The target is a ribosomal protein/NADH dehydrogenase domain-containing protein from Mucorales.

Target sequence: MSLRTLKSTKEILQQLKSGSGAAQLPSNISKIALTFALKGKNESASARHFLNENLPRIQYNNPQVEYEVNKVADANIKPTVTLHFRNGASKTLDIARVKSSTICDQIFAN

Starting minibinder sequence: SRREAVERFRAAFNAGPERNLDPESAKLFEQYLEAAAKAGPEEFRELMPFLENMFKVFMKVSEQ

The two are predicted to dock like this:
Amino acid sequence: MSLRTLKSTKEILQQLKSGSGAAQLPSNISKIALTFALKGKNESASARHFLNENLPRIQYNNPQVEYEVNKVADANIKPTVTLHFRNGASKTLDIARVKSSTICDQIFAN
Amino acid sequence: SRREAVERFRAAFNAGPERNLDPESAKLFEQYLEAAAKAGPEEFRELMPFLENMFKVFMKVSEQ
Repeated sequence: MSLRTLKSTKEILQQLKSGSGAAQLPSNISKIALTFALKGKNESASARHFLNENLPRIQYNNPQVEYEVNKVADANIKPTVTLHFRNGASKTLDIARVKSSTICDQIFAN
Repeated sequence: SRREAVERFRAAFNAGPERNLDPESAKLFEQYLEAAAKAGPEEFRELMPFLENMFKVFMKVSEQ
């Protein structure tokens, strides 16, 4: 019964405007790329949680940043977040077994 | 129209492999689509750039 669990548009917008990730990214970030195994090992569980919980808030509040999600078939892929900076540099974070809130904190600390 | 734009996103998403490969994320995207379908003009304007960015993210799985 999907109708009983539907959130109003106002509730959805409020959730996108608050919580972990609902902030302005450092202005030097031009792109965020997430990579993880499509079929989960424990190491990819945090990446899926970040994708579903934090990334929507980041995307809503930072529409000018480019986003890429690479869901790969190889179950042995280590999950990563790559930050691309406007000067052309990049930084790759190993997010295996890292809580999604900590992933978010690391992104915003740049 | 707003309704037509939302239904185009829904149809394209349902035709792609993402719905079957990552059903948890697919349910989340569906919730955002429903919010956009019910939205008034101002709320729709707030949601549409976000939906466009999310749709690009989901379609990357099918890219060669």

All structures and binding outcomes here are computed predictions, not measurements.

## Valines 57 and 61

What does V57T/V61T do for the binder? It comes out ahead in the prediction and becomes the working design. Threonine keeps valine's branched shape while adding a hydroxyl. In helix 3, Thr57 still rests against the target's Tyr67 and Val69, while Thr61, in the tail, leaves target Lys71 and grazes Asn70. Binder Asn53 gains contacts with target Gln59 and Tyr67, so the helix may sit better, though neither mutation can be credited alone.

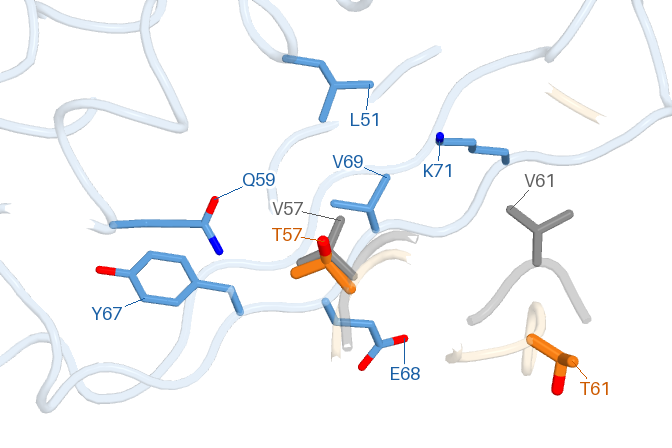
V57T/V61T near target Tyr67, Val69 and Lys71, with old side chains gray, new ones orange and target residues blue. These views use one predicted model apiece and draw its polar contacts as dashes; a bond that most other predictions lack is treated as absent in the text.

## Charges at 35 and 53

How does A35K/N53D fare? Predicted affinity is lower, and the candidate is dropped. In helix 2, Lys35 keeps the backbone hydrogen bond to target Thr9 and reaches Leu6. Asp53 loses asparagine's contact with target Tyr67 and its hydrogen bond to the Pro63 backbone, plausibly because aspartate has no side-chain donor. The binder also shifts, which makes the cause hard to place.

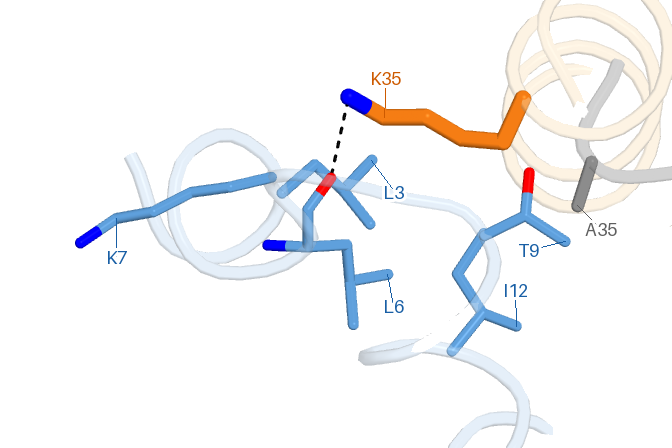
A35K beside target Leu6, Thr9 and Ile12.

## Nonpolar residues at 22 and 31

And D22M/Q31L? The pair is predicted to be neutral, so the working design stands. In the loop before helix 2, Met22 keeps aspartate's contacts with target Leu38 and Lys71 but cannot form its salt bridges to Arg48 and Lys71. Leu31 loses a faint contact with target Leu6. New backbone hydrogen bonds from binder Thr57 and Phe58 to target Lys71 may compensate.

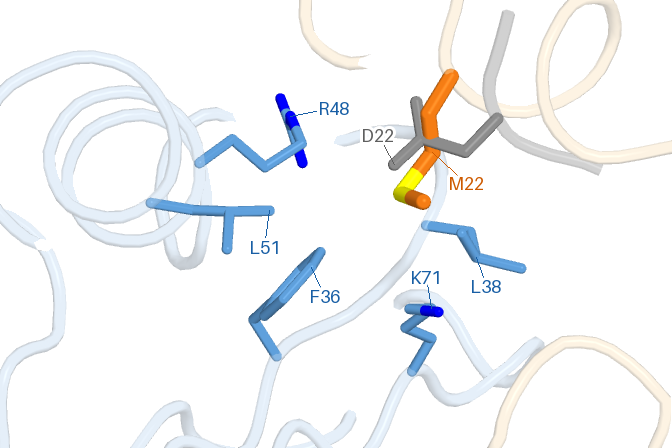
D22M among target Leu38, Arg48 and Lys71.

## Helix 3 and the tail

What follows from N53V/S62K? It is expected to enhance affinity, and both mutations are kept. Val53 gives up asparagine's hydrogen bonds to target Gln59 and Pro63, and instead nestles against both, along with Tyr67. The proline and tyrosine rings plausibly suit a compact nonpolar neighbor. Lys62 may contribute too, brushing target Val69 and Lys71 where serine has no lasting contact.

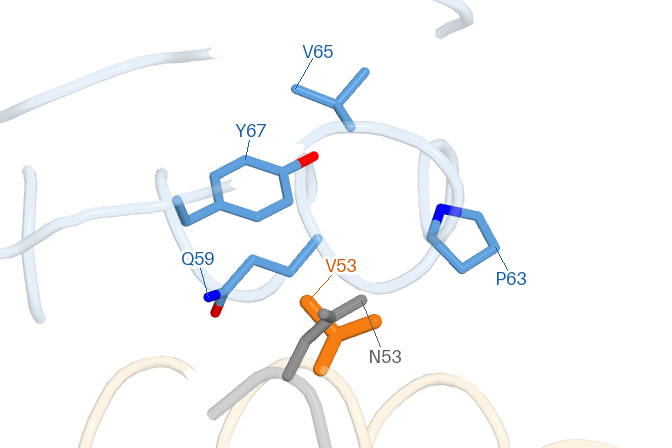
N53V with target Gln59, Pro63 and Tyr67.

## Bulk along helix 2

What is the effect of E24Y/A35I? This candidate comes out behind in the prediction and is set aside. Tyr24 only skims target Asn52, and glutamate's marginal contact with Arg48 disappears. Ile35 keeps alanine's hold on target Thr9 and adds Leu3 and Ile12, while binder Leu21 leaves target Leu38. The contacts give no clear reason for the decline.

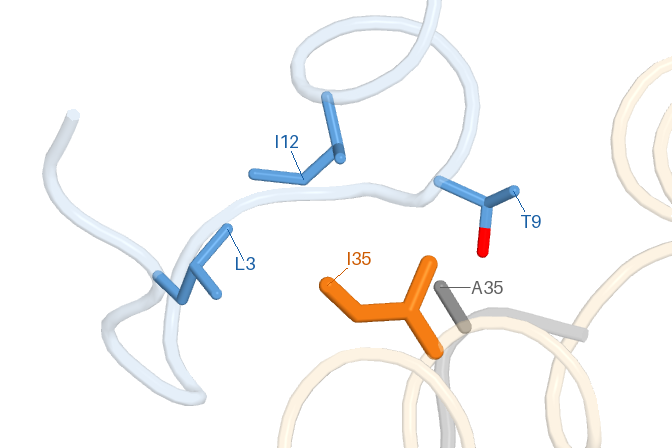
A35I next to target Leu3, Thr9 and Ile12.

## Positions 32 and 43

How does the binder respond to Y32S/E43Q? The change is predicted to be tolerated, without gain, and is not adopted. Tyr32 lies across the target's Ile12, Leu16 and Pro56, whereas serine hardly reaches Ile12. Binder Leu28 picks up Pro56, perhaps covering part of the loss. Gln43 meets target Thr9 and Leu13 as glutamate does, suggesting that this contact needs no charge.

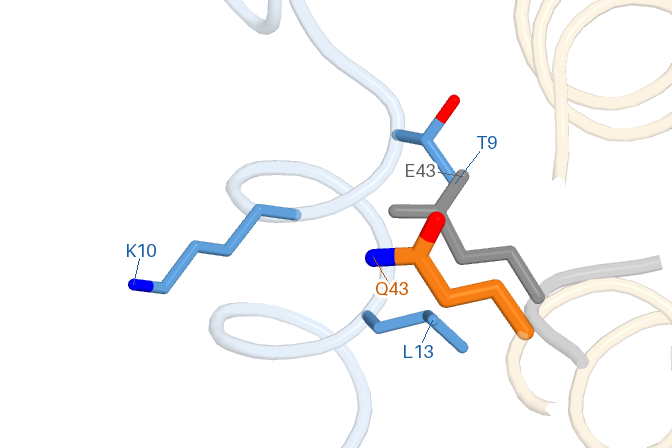
E43Q alongside target Thr9, Lys10 and Leu13.

## Positions 28 and 46

Where does L28T/E46W land? Its predicted affinity is lower, so the working design is unchanged. Leu28 sits against target Asn52, which the shorter threonine scarcely reaches. Glu46 touches target Leu13 and forms a salt bridge with Lys17, and tryptophan trades both for a glancing contact with Tyr60. Either loss could account for the result.

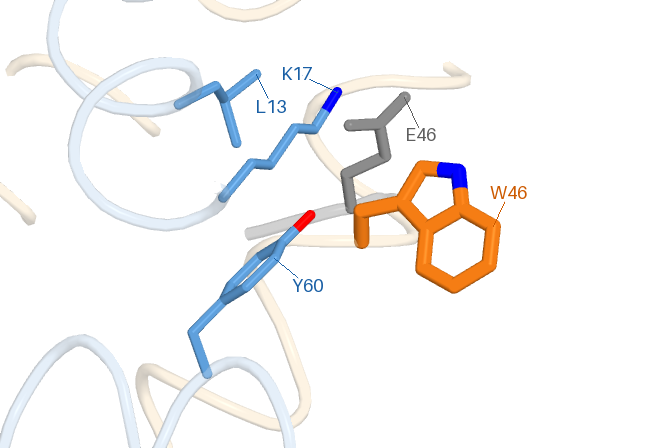
E46W near target Leu13, Lys17 and Tyr60.

## Positions 50 and 57

What about F50L/T57V? It is predicted to be deleterious and is discarded. Leu50 meets the same target residues as phenylalanine, namely Leu16, Pro56, Gln59 and Tyr60, but may fill the space less well than a ring. In the working design, Thr57 now hydrogen bonds to target Gln59. Valine keeps the contacts with Tyr67 and Val69 but lacks the hydroxyl for that bond.

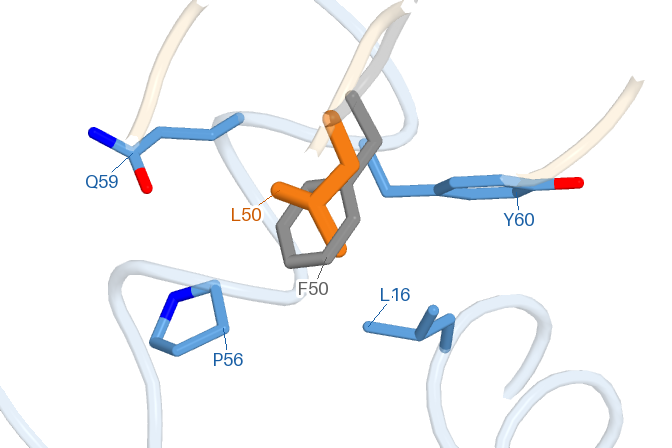
F50L amid target Leu16, Pro56, Gln59 and Tyr60.

## Neighboring turns of helix 3

What happens with F50M/V53L? Predicted affinity is far lower, and neither mutation stays. Met50 loses target Leu16, and Leu53, though larger than valine, loses Pro63 and Tyr67, retaining only Gln59. The salt bridge from binder Lys60 to target Glu66 also goes. Both replacements are nonpolar, so shape appears to matter here beyond simple hydrophobicity.

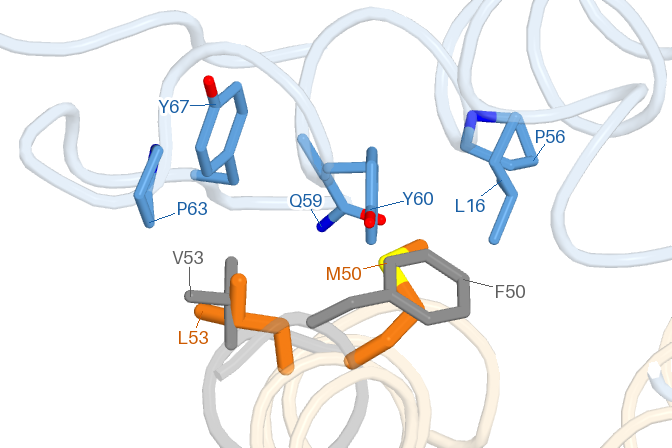
F50M/V53L facing target Leu16, Gln59, Pro63 and Tyr67.

## Positions 22 and 47

How does D22M/L47Y compare? It comes out behind in the prediction and is not retained. Met22 again forfeits its salt bridges, lying against target Phe36, Leu38, Arg48 and Lys71. Tyr47 adds target Ile12 to leucine's contact with Leu13, but binder Glu43 loses Leu13. Since D22M appears in an earlier neutral pair, crowding by tyrosine is a reasonable suspect, although the backgrounds differ.

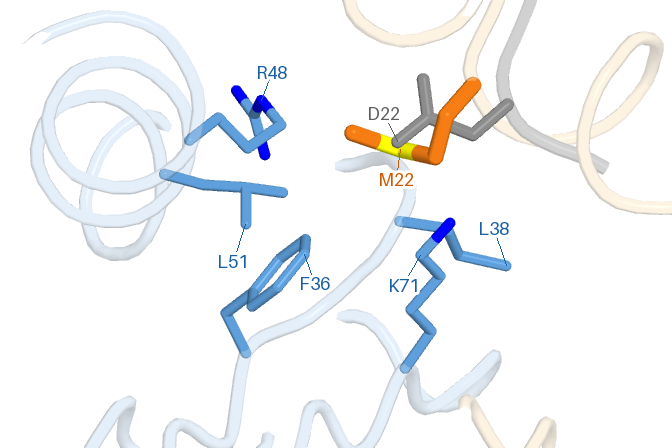
D22M with target Phe36, Leu38, Arg48 and Lys71.

## Helix 2 and the tail

What does S25Q/E63V bring? It is predicted to be advantageous and becomes the working design. Ser25 hydrogen bonds to target Asn52 and Lys71, and glutamine keeps only the latter bond. Val63 lightly touches target Leu38 and Lys71, where glutamate has no stable partner, and binder Thr61 gains target Val69. A better seated tail is a possible explanation.

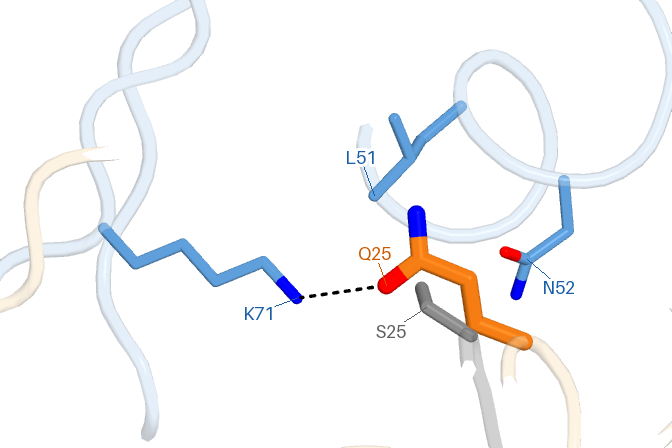
S25Q beside target Leu51, Asn52 and Lys71.

## The loop and the face of helix 3

What comes of D22E/E46V/F50V/V53F? The candidate falls far behind in the prediction and is rejected. Glu22, like the aspartate it replaces here, makes only slight contact. Val46 touches target Tyr60 but loses the Lys17 salt bridge, and Val50 no longer reaches target Pro56 or Gln59. Phe53 exchanges target Pro63 for Leu55 and Pro56, and the binder shifts. A ring at 53 apparently cannot stand in for the ring at 50 in this combination.

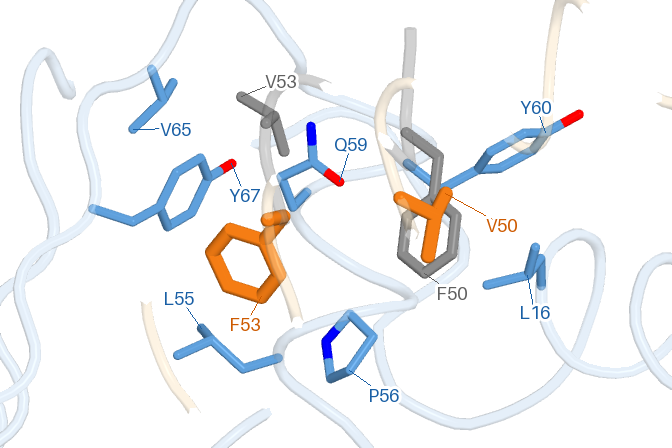
F50V/V53F among target Leu16, Leu55, Pro56, Tyr60 and Tyr67.

## Changes across the helices

How does A5E/F29M/E34A/M54A do? Predicted affinity is higher, and all four mutations carry forward. Binder positions 5 and 29 have no persistent target contact before or after. Ala34 newly grazes target Leu6, and Ala54 stays at the edge of Gln59. Elsewhere, binder Glu24 gains a hydrogen bond to target Asn52, and binder Gln25 moves from target Lys71 to Leu51. The helices may settle differently, but direct contacts do not explain the gain.

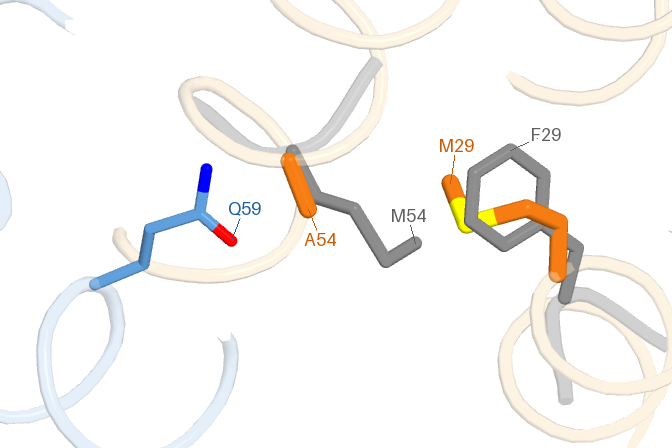
F29M/M54A shown with target Gln59.

## Positions 25, 31, 53 and 61

And Q25T/Q31E/V53S/T61V? This set is expected to reduce affinity, so it is left out. Thr25 swaps contact with target Leu51 for a hydrogen bond to Asn52, Glu31 stays peripheral, and Val61 keeps target Val69 and Lys71. Ser53 hydrogen bonds to target Gln59 but abandons Pro63 and Tyr67. That lost nonpolar contact is a plausible cause, as is the loss of binder Glu18's salt bridge to target Lys71.

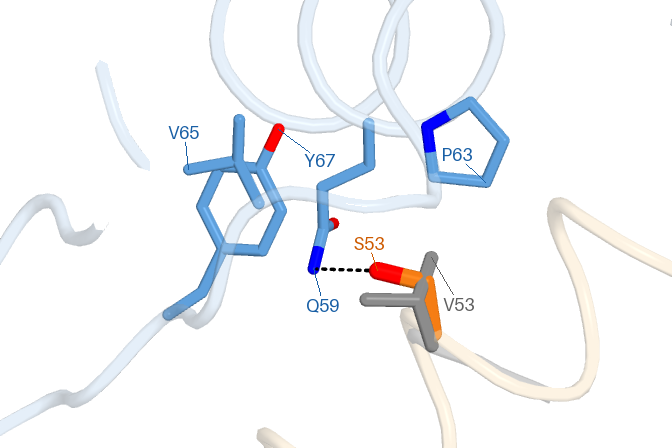
V53S near target Gln59, Pro63 and Tyr67.

## Positions 32 and 59

What difference does Y32W/M59E make? Predicted affinity is about the same, and the working design remains. Trp32 covers target Ile12 and Pro56 just as tyrosine does, and binder position 59 stays out of steady contact. Polar contacts rearrange around target Asn52 and Lys71, but the larger ring finds no new partner.

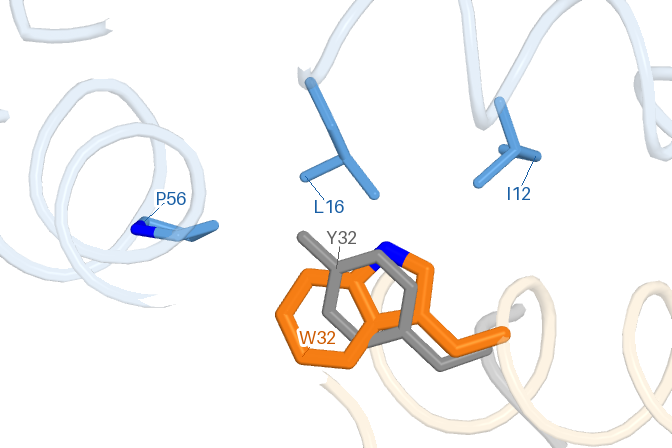
Y32W next to target Ile12, Leu16 and Pro56.

## Positions 9 and 38

What does F9V/K38R yield? It is predicted to be damaging and is not kept. Arg38 turns lysine's loose approach to target Lys7, Ser8 and Thr9 into a hydrogen bond with the Lys7 backbone, while binder Glu24 loses close packing with target Asn52. Position 9, in helix 1, has no stable target contact either way. Shrinking it may weaken the binder's own core, which the interface contacts cannot establish.

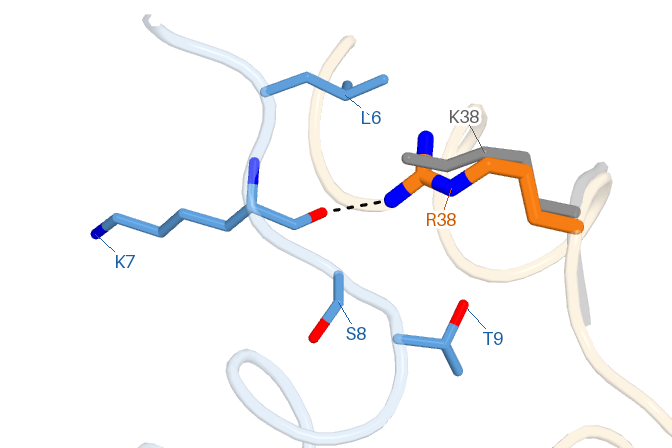
K38R along target Leu6, Lys7, Ser8 and Thr9.

## What the target wants

The best design overall carries A5E/S25Q/F29M/E34A/N53V/M54A/V57T/V61T/S62K/E63V. It comes out far ahead of the start in the prediction, with a confidently modelled interface.

Final sequence: SRREEVERFRAAFNAGPERNLDPEQAKLMEQYLAAAAKAGPEEFRELMPFLEVAFKTFMKTKVQ

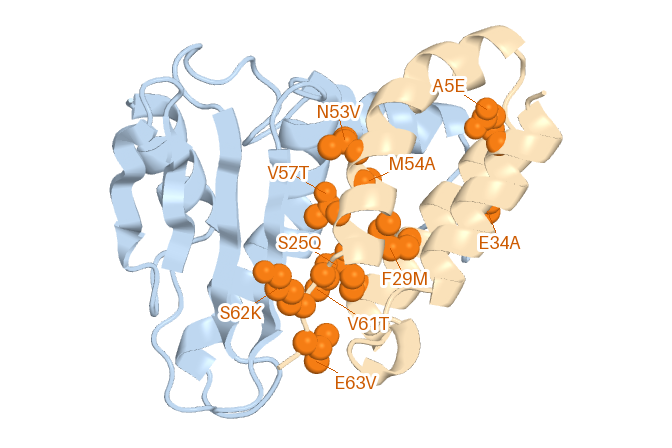
The final complex, with the target pale blue, the binder pale orange and side chains that differ from the start as orange spheres.

The predictions favor an interface centered on helix 3, although mutations always come in groups, so each preference is an inference. They favor aromatic Phe50 against the target's Leu16, Pro56, Gln59 and Tyr60, and compact, nonpolar Val53 against its Gln59, Pro63 and Tyr67. On either side, Thr57 offers target Gln59 a hydroxyl, acidic Glu46 pairs with target Lys17, and Glu43 and Leu47 cover target Leu13.

In helix 2, the favored design keeps small Ala35 by target Thr9 and Ile12, and Glu24 and Leu28 by target Asn52. Position 32 appears to accept both small and large side chains. Binder Glu18 and Asp22 pair with target Lys71, though the charge at 22 seems dispensable in at least one setting. In the tail, Lys62 and Gln64 make backbone hydrogen bonds along the target's Val69, Lys71 and Ala73.

The predictions disfavor candidates that replace the ring at 50, put larger or polar residues in place of Val53, remove the acid at 46, add bulk at 35 or 47, or shrink Phe9 or Leu28.